# Substitutions in a minibinder against a DUF6378 domain-containing protein

A tryptophan on one of the target's helices lay at the binding site, among other hydrophobic side chains and near a short strand. The target was a DUF6378 domain-containing protein, and the binder was an 80-residue minibinder. All structures and binding outcomes were computed rather than measured.

Target sequence: MAEHEREQVLREAITLIVGDRNIDYGDPYEDFSLTADLWHSYLTRITERRGNLVIEPHDVAIMMALLKVSRLSWTPNKKDHWVDIAGYIGCGWDCVTRDNPSTARSTNESIPK

Starting binder: ELIFRINVNSSNPMIQDAALEMAEVLVEIFGGKDYEVEAYLYDDDDDDDDDDKYLELIMTRNGNTARIIIILKNDDDDDQ

The binder's first helix covered that tryptophan, W39, and the target's F32 and M64, while its first strand paired with target L53 and I55. Each mutant was built on and compared with the template, the best design up to that point.

## R5→D and A19→K

Binder R5 formed backbone hydrogen bonds with target L53 and I55, and A19 grazed target V60. Given these substitutions, the mutant was expected to bind far worse than the template. No reliable pose emerged. Aspartate suits strands poorly and lysine may have crowded V60, but neither effect was isolated.

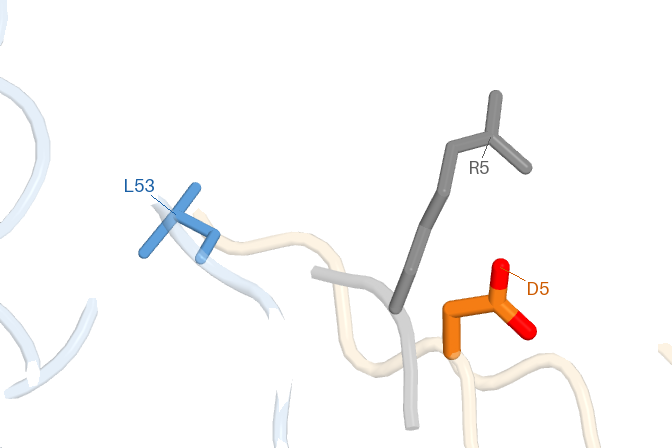
R5→D laid onto the template's pose near target L53, with the old side chain gray, the new one orange and the target blue. Throughout, dashed lines are the polar contacts of just the one model drawn; the text goes by what most predictions agree on, which may be fewer bonds.

## R5→E

The strand-pairing R5 was next replaced alone. The mutant showed essentially unchanged predicted binding, and the template stayed. In a shifted pose, E5 kept the pairing and touched target V54. Charge reversal was probably tolerated because the hydrogen bonds came from the backbone.

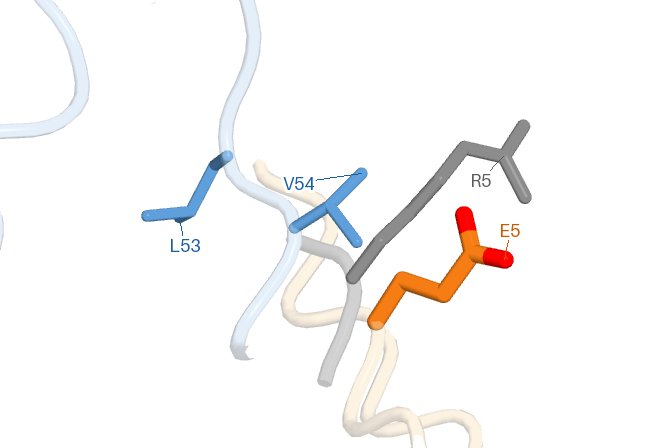
R5→E near target L53 and V54, with the template laid onto the new pose.

## R5→Y and F30→Q

Besides the pairing at R5, this mutant altered binder F30, which rested on target L16 and I17. The substitutions seemed inconsequential for predicted binding and were not kept. Y5 still paired with I55, while Q30 only brushed the target, suggesting that the F30 ring was dispensable.

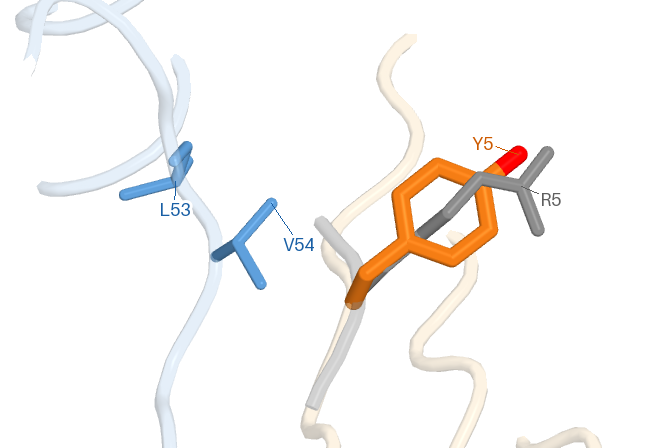
R5→Y beside target L53 and V54.

## F4→L and K33→H

Binder F4 contacted target I14 and L53, while K33 lay against V18, R21 and I23 and hydrogen-bonded to the V18 backbone. Together, the substitutions made the binder bind about the same in the model and were dropped. The pose shifted, L4 met L53 and I55, and H33 made no lasting contact. Leucine apparently supplied enough hydrophobic surface.

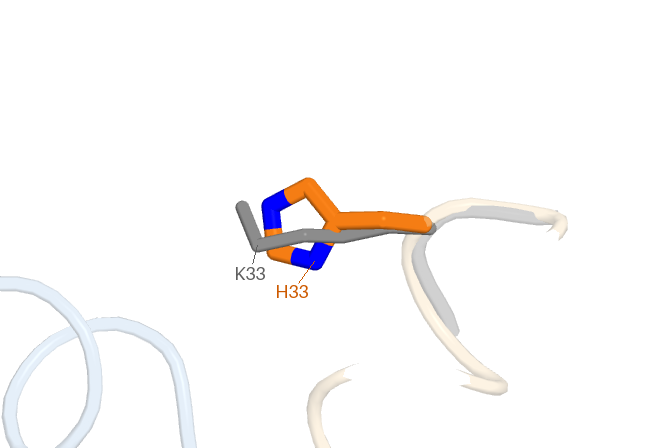
K33→H, with the template laid onto the new pose and no target residue close enough to draw.

## I6→V and G32→N

Binder I6 sat against target I55, and G32 had no stable contact. The mutant was expected to roughly equal the template, which was retained. V6 still reached I55 and N32 remained free, so a smaller branched side chain seemed sufficient at position 6.

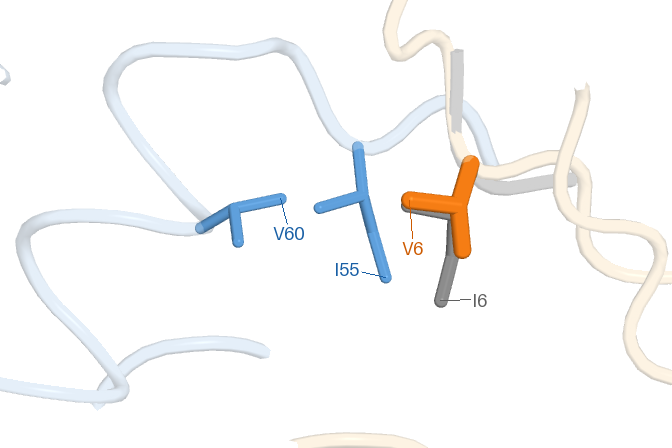
I6→V near target I55 and V60.

## R61→K

Binder R61 formed a salt bridge with target D20. The mutant showed similar predicted binding and was not adopted. K61 lost the bridge, which implied that it had contributed little, as is common for exposed ion pairs.

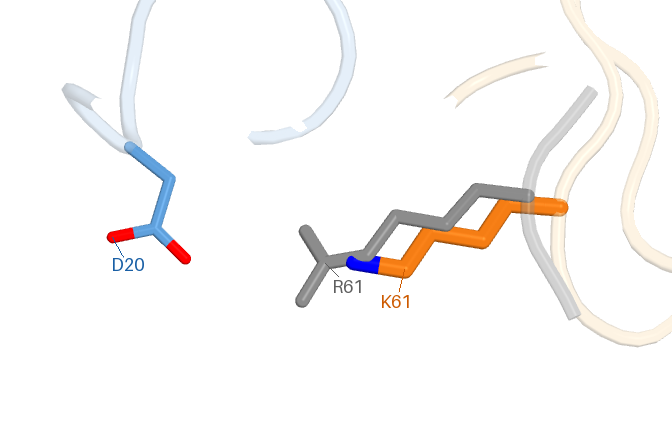
R61→K near target D20.

## S11→K and K53→E

Neither binder loop residue held a steady contact with the target. The pair proved favorable to predicted binding, and the mutant became the template. The pose shifted, and K11 lay against target R98, with backbone hydrogen bonds involving R98 and D99, while E53 made no lasting contact. The new loop anchorage may have helped, although neither substitution was tested alone.

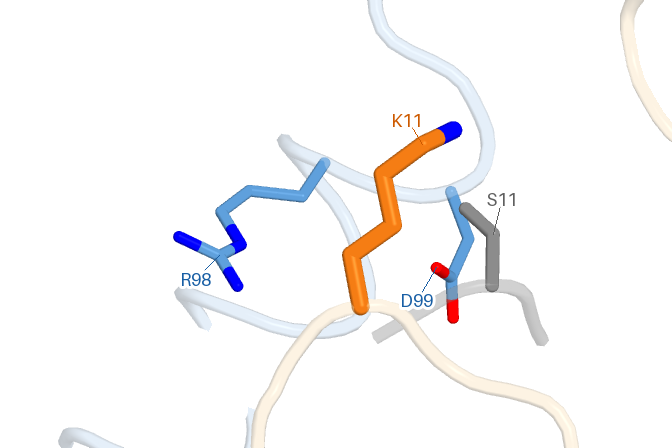
S11→K near target R98 and D99, with the previous template laid onto the new pose.

## G31→K

G31, in the binder's first helix, had no consistent target contact. Lysine there made the binder bind better in the model and was carried forward. K31 lay against target R21. Its long side chain probably added interface where glycine offered none, and may also have steadied the helix.

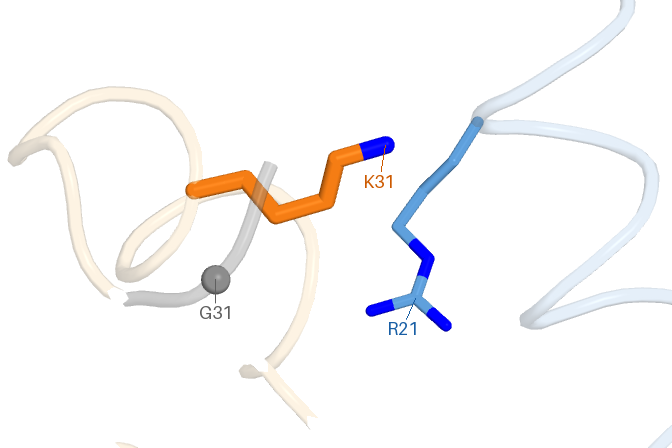
G31→K beside target R21.

## N7→R, V8→A, M22→V and D76→S

Binder N7 paired with target I55, hydrogen-bonded to E56 and touched P57. M22 contacted target W39, V60, M63 and M64, whereas V8 and D76 lacked stable contacts. The mutant was expected to surpass the template and replaced it.

R7 kept the pairing, reached V54 and formed a salt bridge with E56. V22 retained W39, M63 and M64, and A8 and S76 stayed free. Binder M14 gained target Y88 and C91, while the K11 hydrogen bonds disappeared. The salt bridge plausibly contributed, but credit could not be assigned to any one substitution.

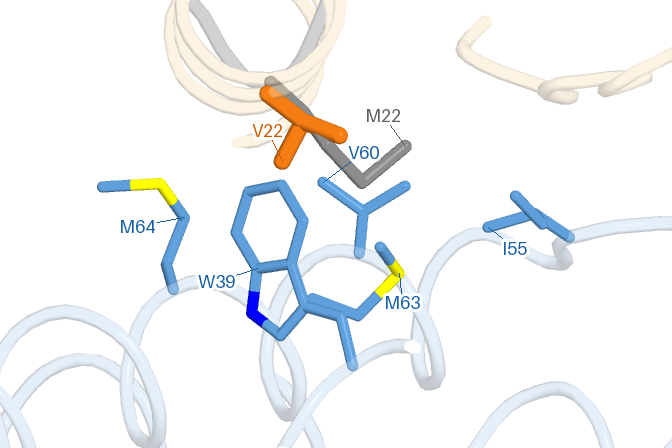
M22→V among target W39, I55, V60, M63 and M64.

## S10→T and E24→I

Binder S10 touched target P57, while E24 contacted I17 and formed a salt bridge with R21. The mutant showed little change in predicted binding and was set aside. T10 left P57, and I24 kept only I17. This salt bridge also appeared expendable.

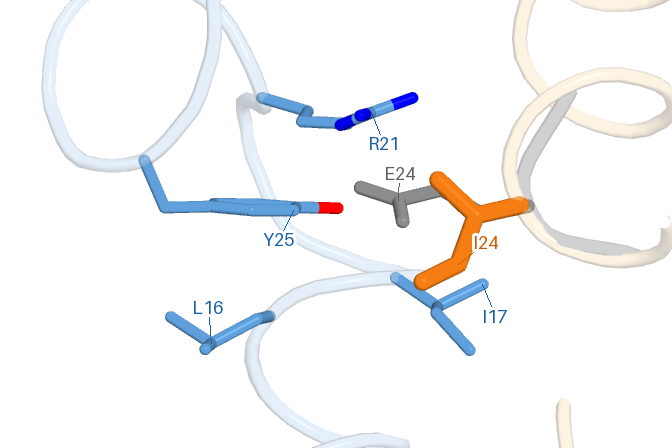
E24→I near target L16, I17, R21 and Y25.

## L41→P

L41, in the binder's second strand, rested on target L10 and I14. Proline seemed unfavorable to predicted binding and was rejected. P41 made no steady contact, and the pose shifted. Proline lacks both leucine's reach and an amide hydrogen, so it probably cost hydrophobic contact and distorted the strand.

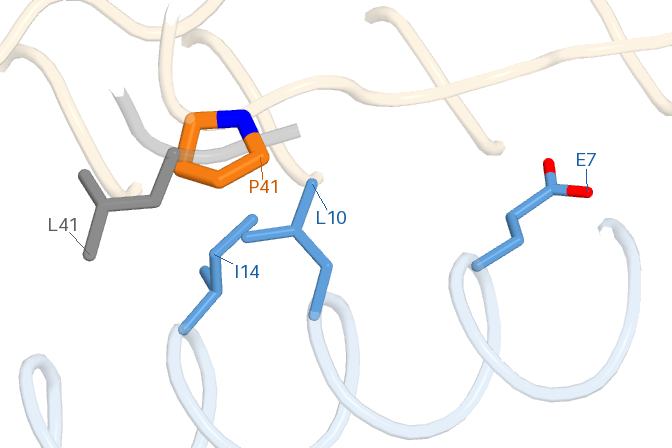
L41→P near target E7, L10 and I14.

## V25→T and L72→I

Binder V25 contacted target F32 and W39, while L72 touched L10 and made a backbone hydrogen bond to R6. The substitutions left modelled binding about the same and were not retained. T25 kept both aromatic partners and added L67, and I72 kept only L10. Threonine's valine-like shape probably preserved the fit.

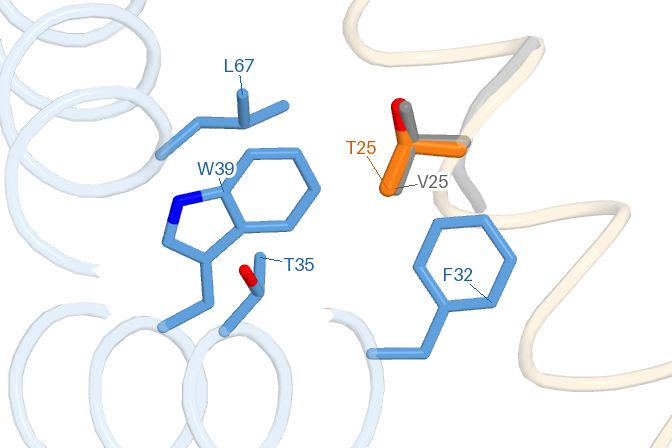
V25→T among target F32, T35, W39 and L67.

## I15→V, L20→S, L26→I and L55→Y

Binder I15 contacted target P57, C91 and C95, and L20 skimmed L10, A13 and I17. Binder L26 met target W39, and L55 met I14. The mutant was expected to fall short of the template and was discarded. V15 lost the cysteines, S20 and Y55 had no lasting contacts, and I26 kept W39. The combined loss of hydrophobic contact was the likely cause.

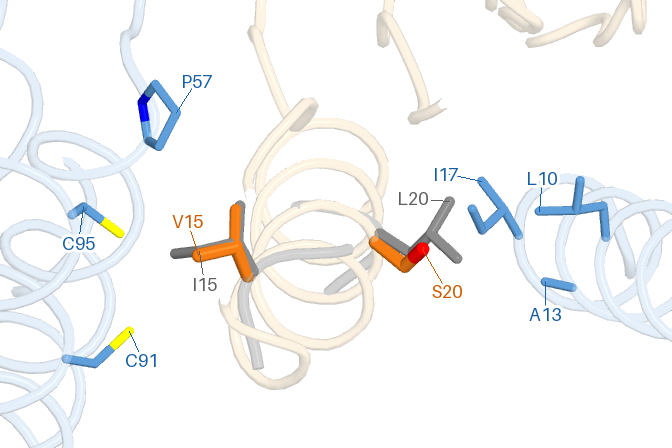
I15→V and L20→S near target L10, A13, I17, P57, C91 and C95.

## F4→Y, R7→Y, A18→E and A19→G

Binder F4 contacted target L43, L53 and I55, and R7 paired with I55 and bridged to E56. Binder A18 grazed target V60, M64 and Y88, while A19 rested on V60. The mutant showed greatly reduced predicted binding and was rejected.

Y4 kept its partners, but Y7 lost the pairing and salt bridge, and G19 scarcely reached V60. E18 hydrogen-bonded to Y88 and pressed against M64. A loosened strand, a charge in hydrophobic surroundings and a helix-weakening glycine could each have contributed.

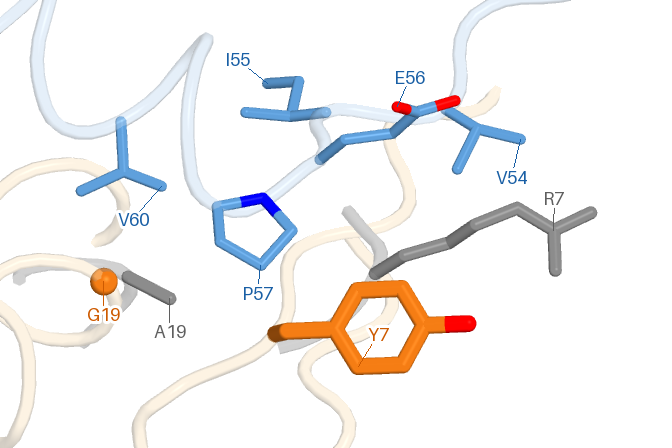
R7→Y and A19→G near target V54, I55, E56, P57 and V60.

## A23→H and I29→V

Binder A23 lightly touched target I17, and I29 contacted F32 and A36. The pair seemed strongly unfavorable to predicted binding, and the template stood. No reliable pose was obtained, leaving no contacts to explain the result. Histidine may have been too bulky, or valine too short.

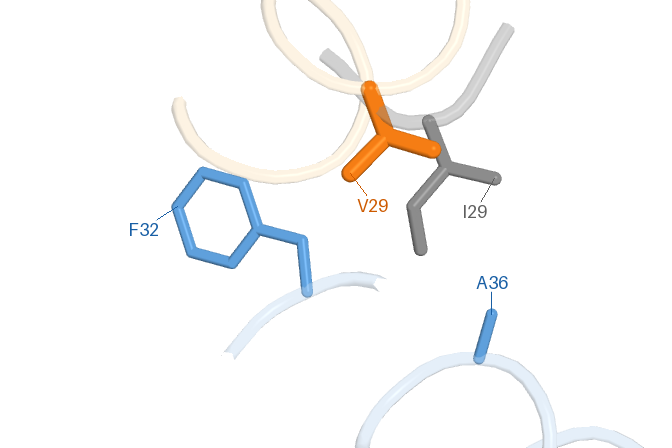
I29→V laid onto the template's pose near target F32 and A36.

## I6→M, L26→G, A39→L and L72→I

Binder I6 contacted target I55, L26 met W39, A39 grazed I14 and V18, and L72 engaged R6 and L10. The substitutions made the binder bind worse in the model and were dropped. M6 added V60, but G26 barely reached W39, and L39 and I72 had no stable contacts. Glycine plausibly uncovered the tryptophan and weakened the helix, although it was not tested alone.

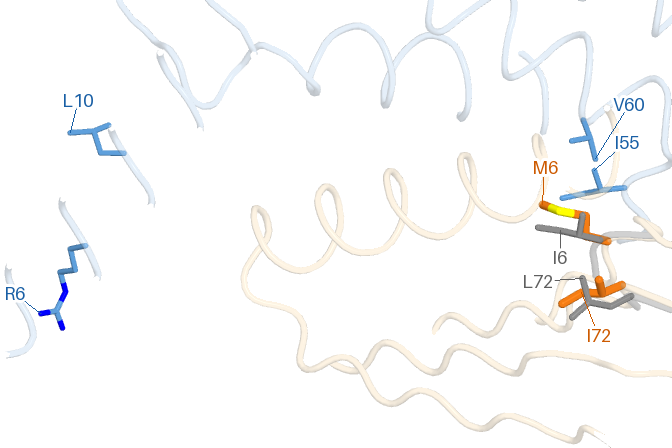
I6→M and L72→I near target R6, L10, I55 and V60.

## The final design and the target's preferences

The best design carried N7→R, V8→A, S11→K, M22→V, G31→K, K53→E and D76→S. It was predicted to bind far better than the starting binder, with a confidently modelled interface.

Final binder: ELIFRIRANSKNPMIQDAALEVAEVLVEIFKGKDYEVEAYLYDDDDDDDDDDEYLELIMTRNGNTARIIIILKNDSDDDQ

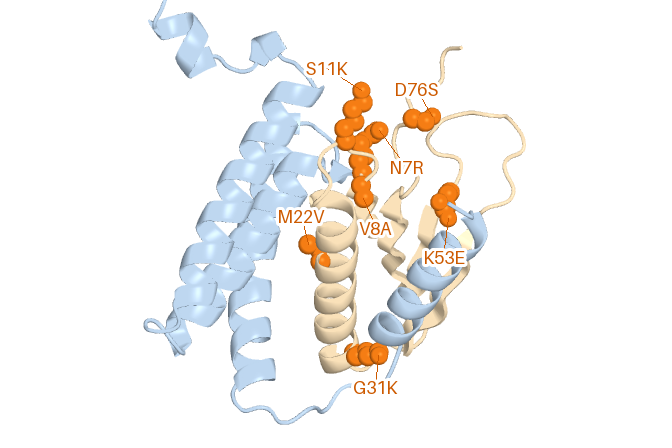
The final complex, with the target pale blue, the binder pale orange and the changed side chains as orange spheres.

The predictions favored a largely hydrophobic helix face. Binder V22, V25, L26 and I29 covered the target's W39 and F32 region, with threonine tolerated at 25, while M14 and I15 met target Y88, C91 and C95. Leucines at binder positions 41, 55 and 72 covered target L10 and I14. The first strand paired with target I55, with hydrophobic residues at 4 and 6 and some freedom at 5.

Long charged side chains suited the rim. In the final model, binder R7 bridged to target E56, K11 lay against R98, K31 hydrogen-bonded to the V18 and G19 backbone, and E53 bridged to R6. The salt bridges from binder positions 24 and 61 appeared optional.

The predictions argued against proline at binder position 41. Less certainly, because these came in combinations, they disfavored replacing the small alanines at 18, 19 and 23, losing the pairing at 7, and trimming the hydrophobic side chains at 15, 20, 26 and 29.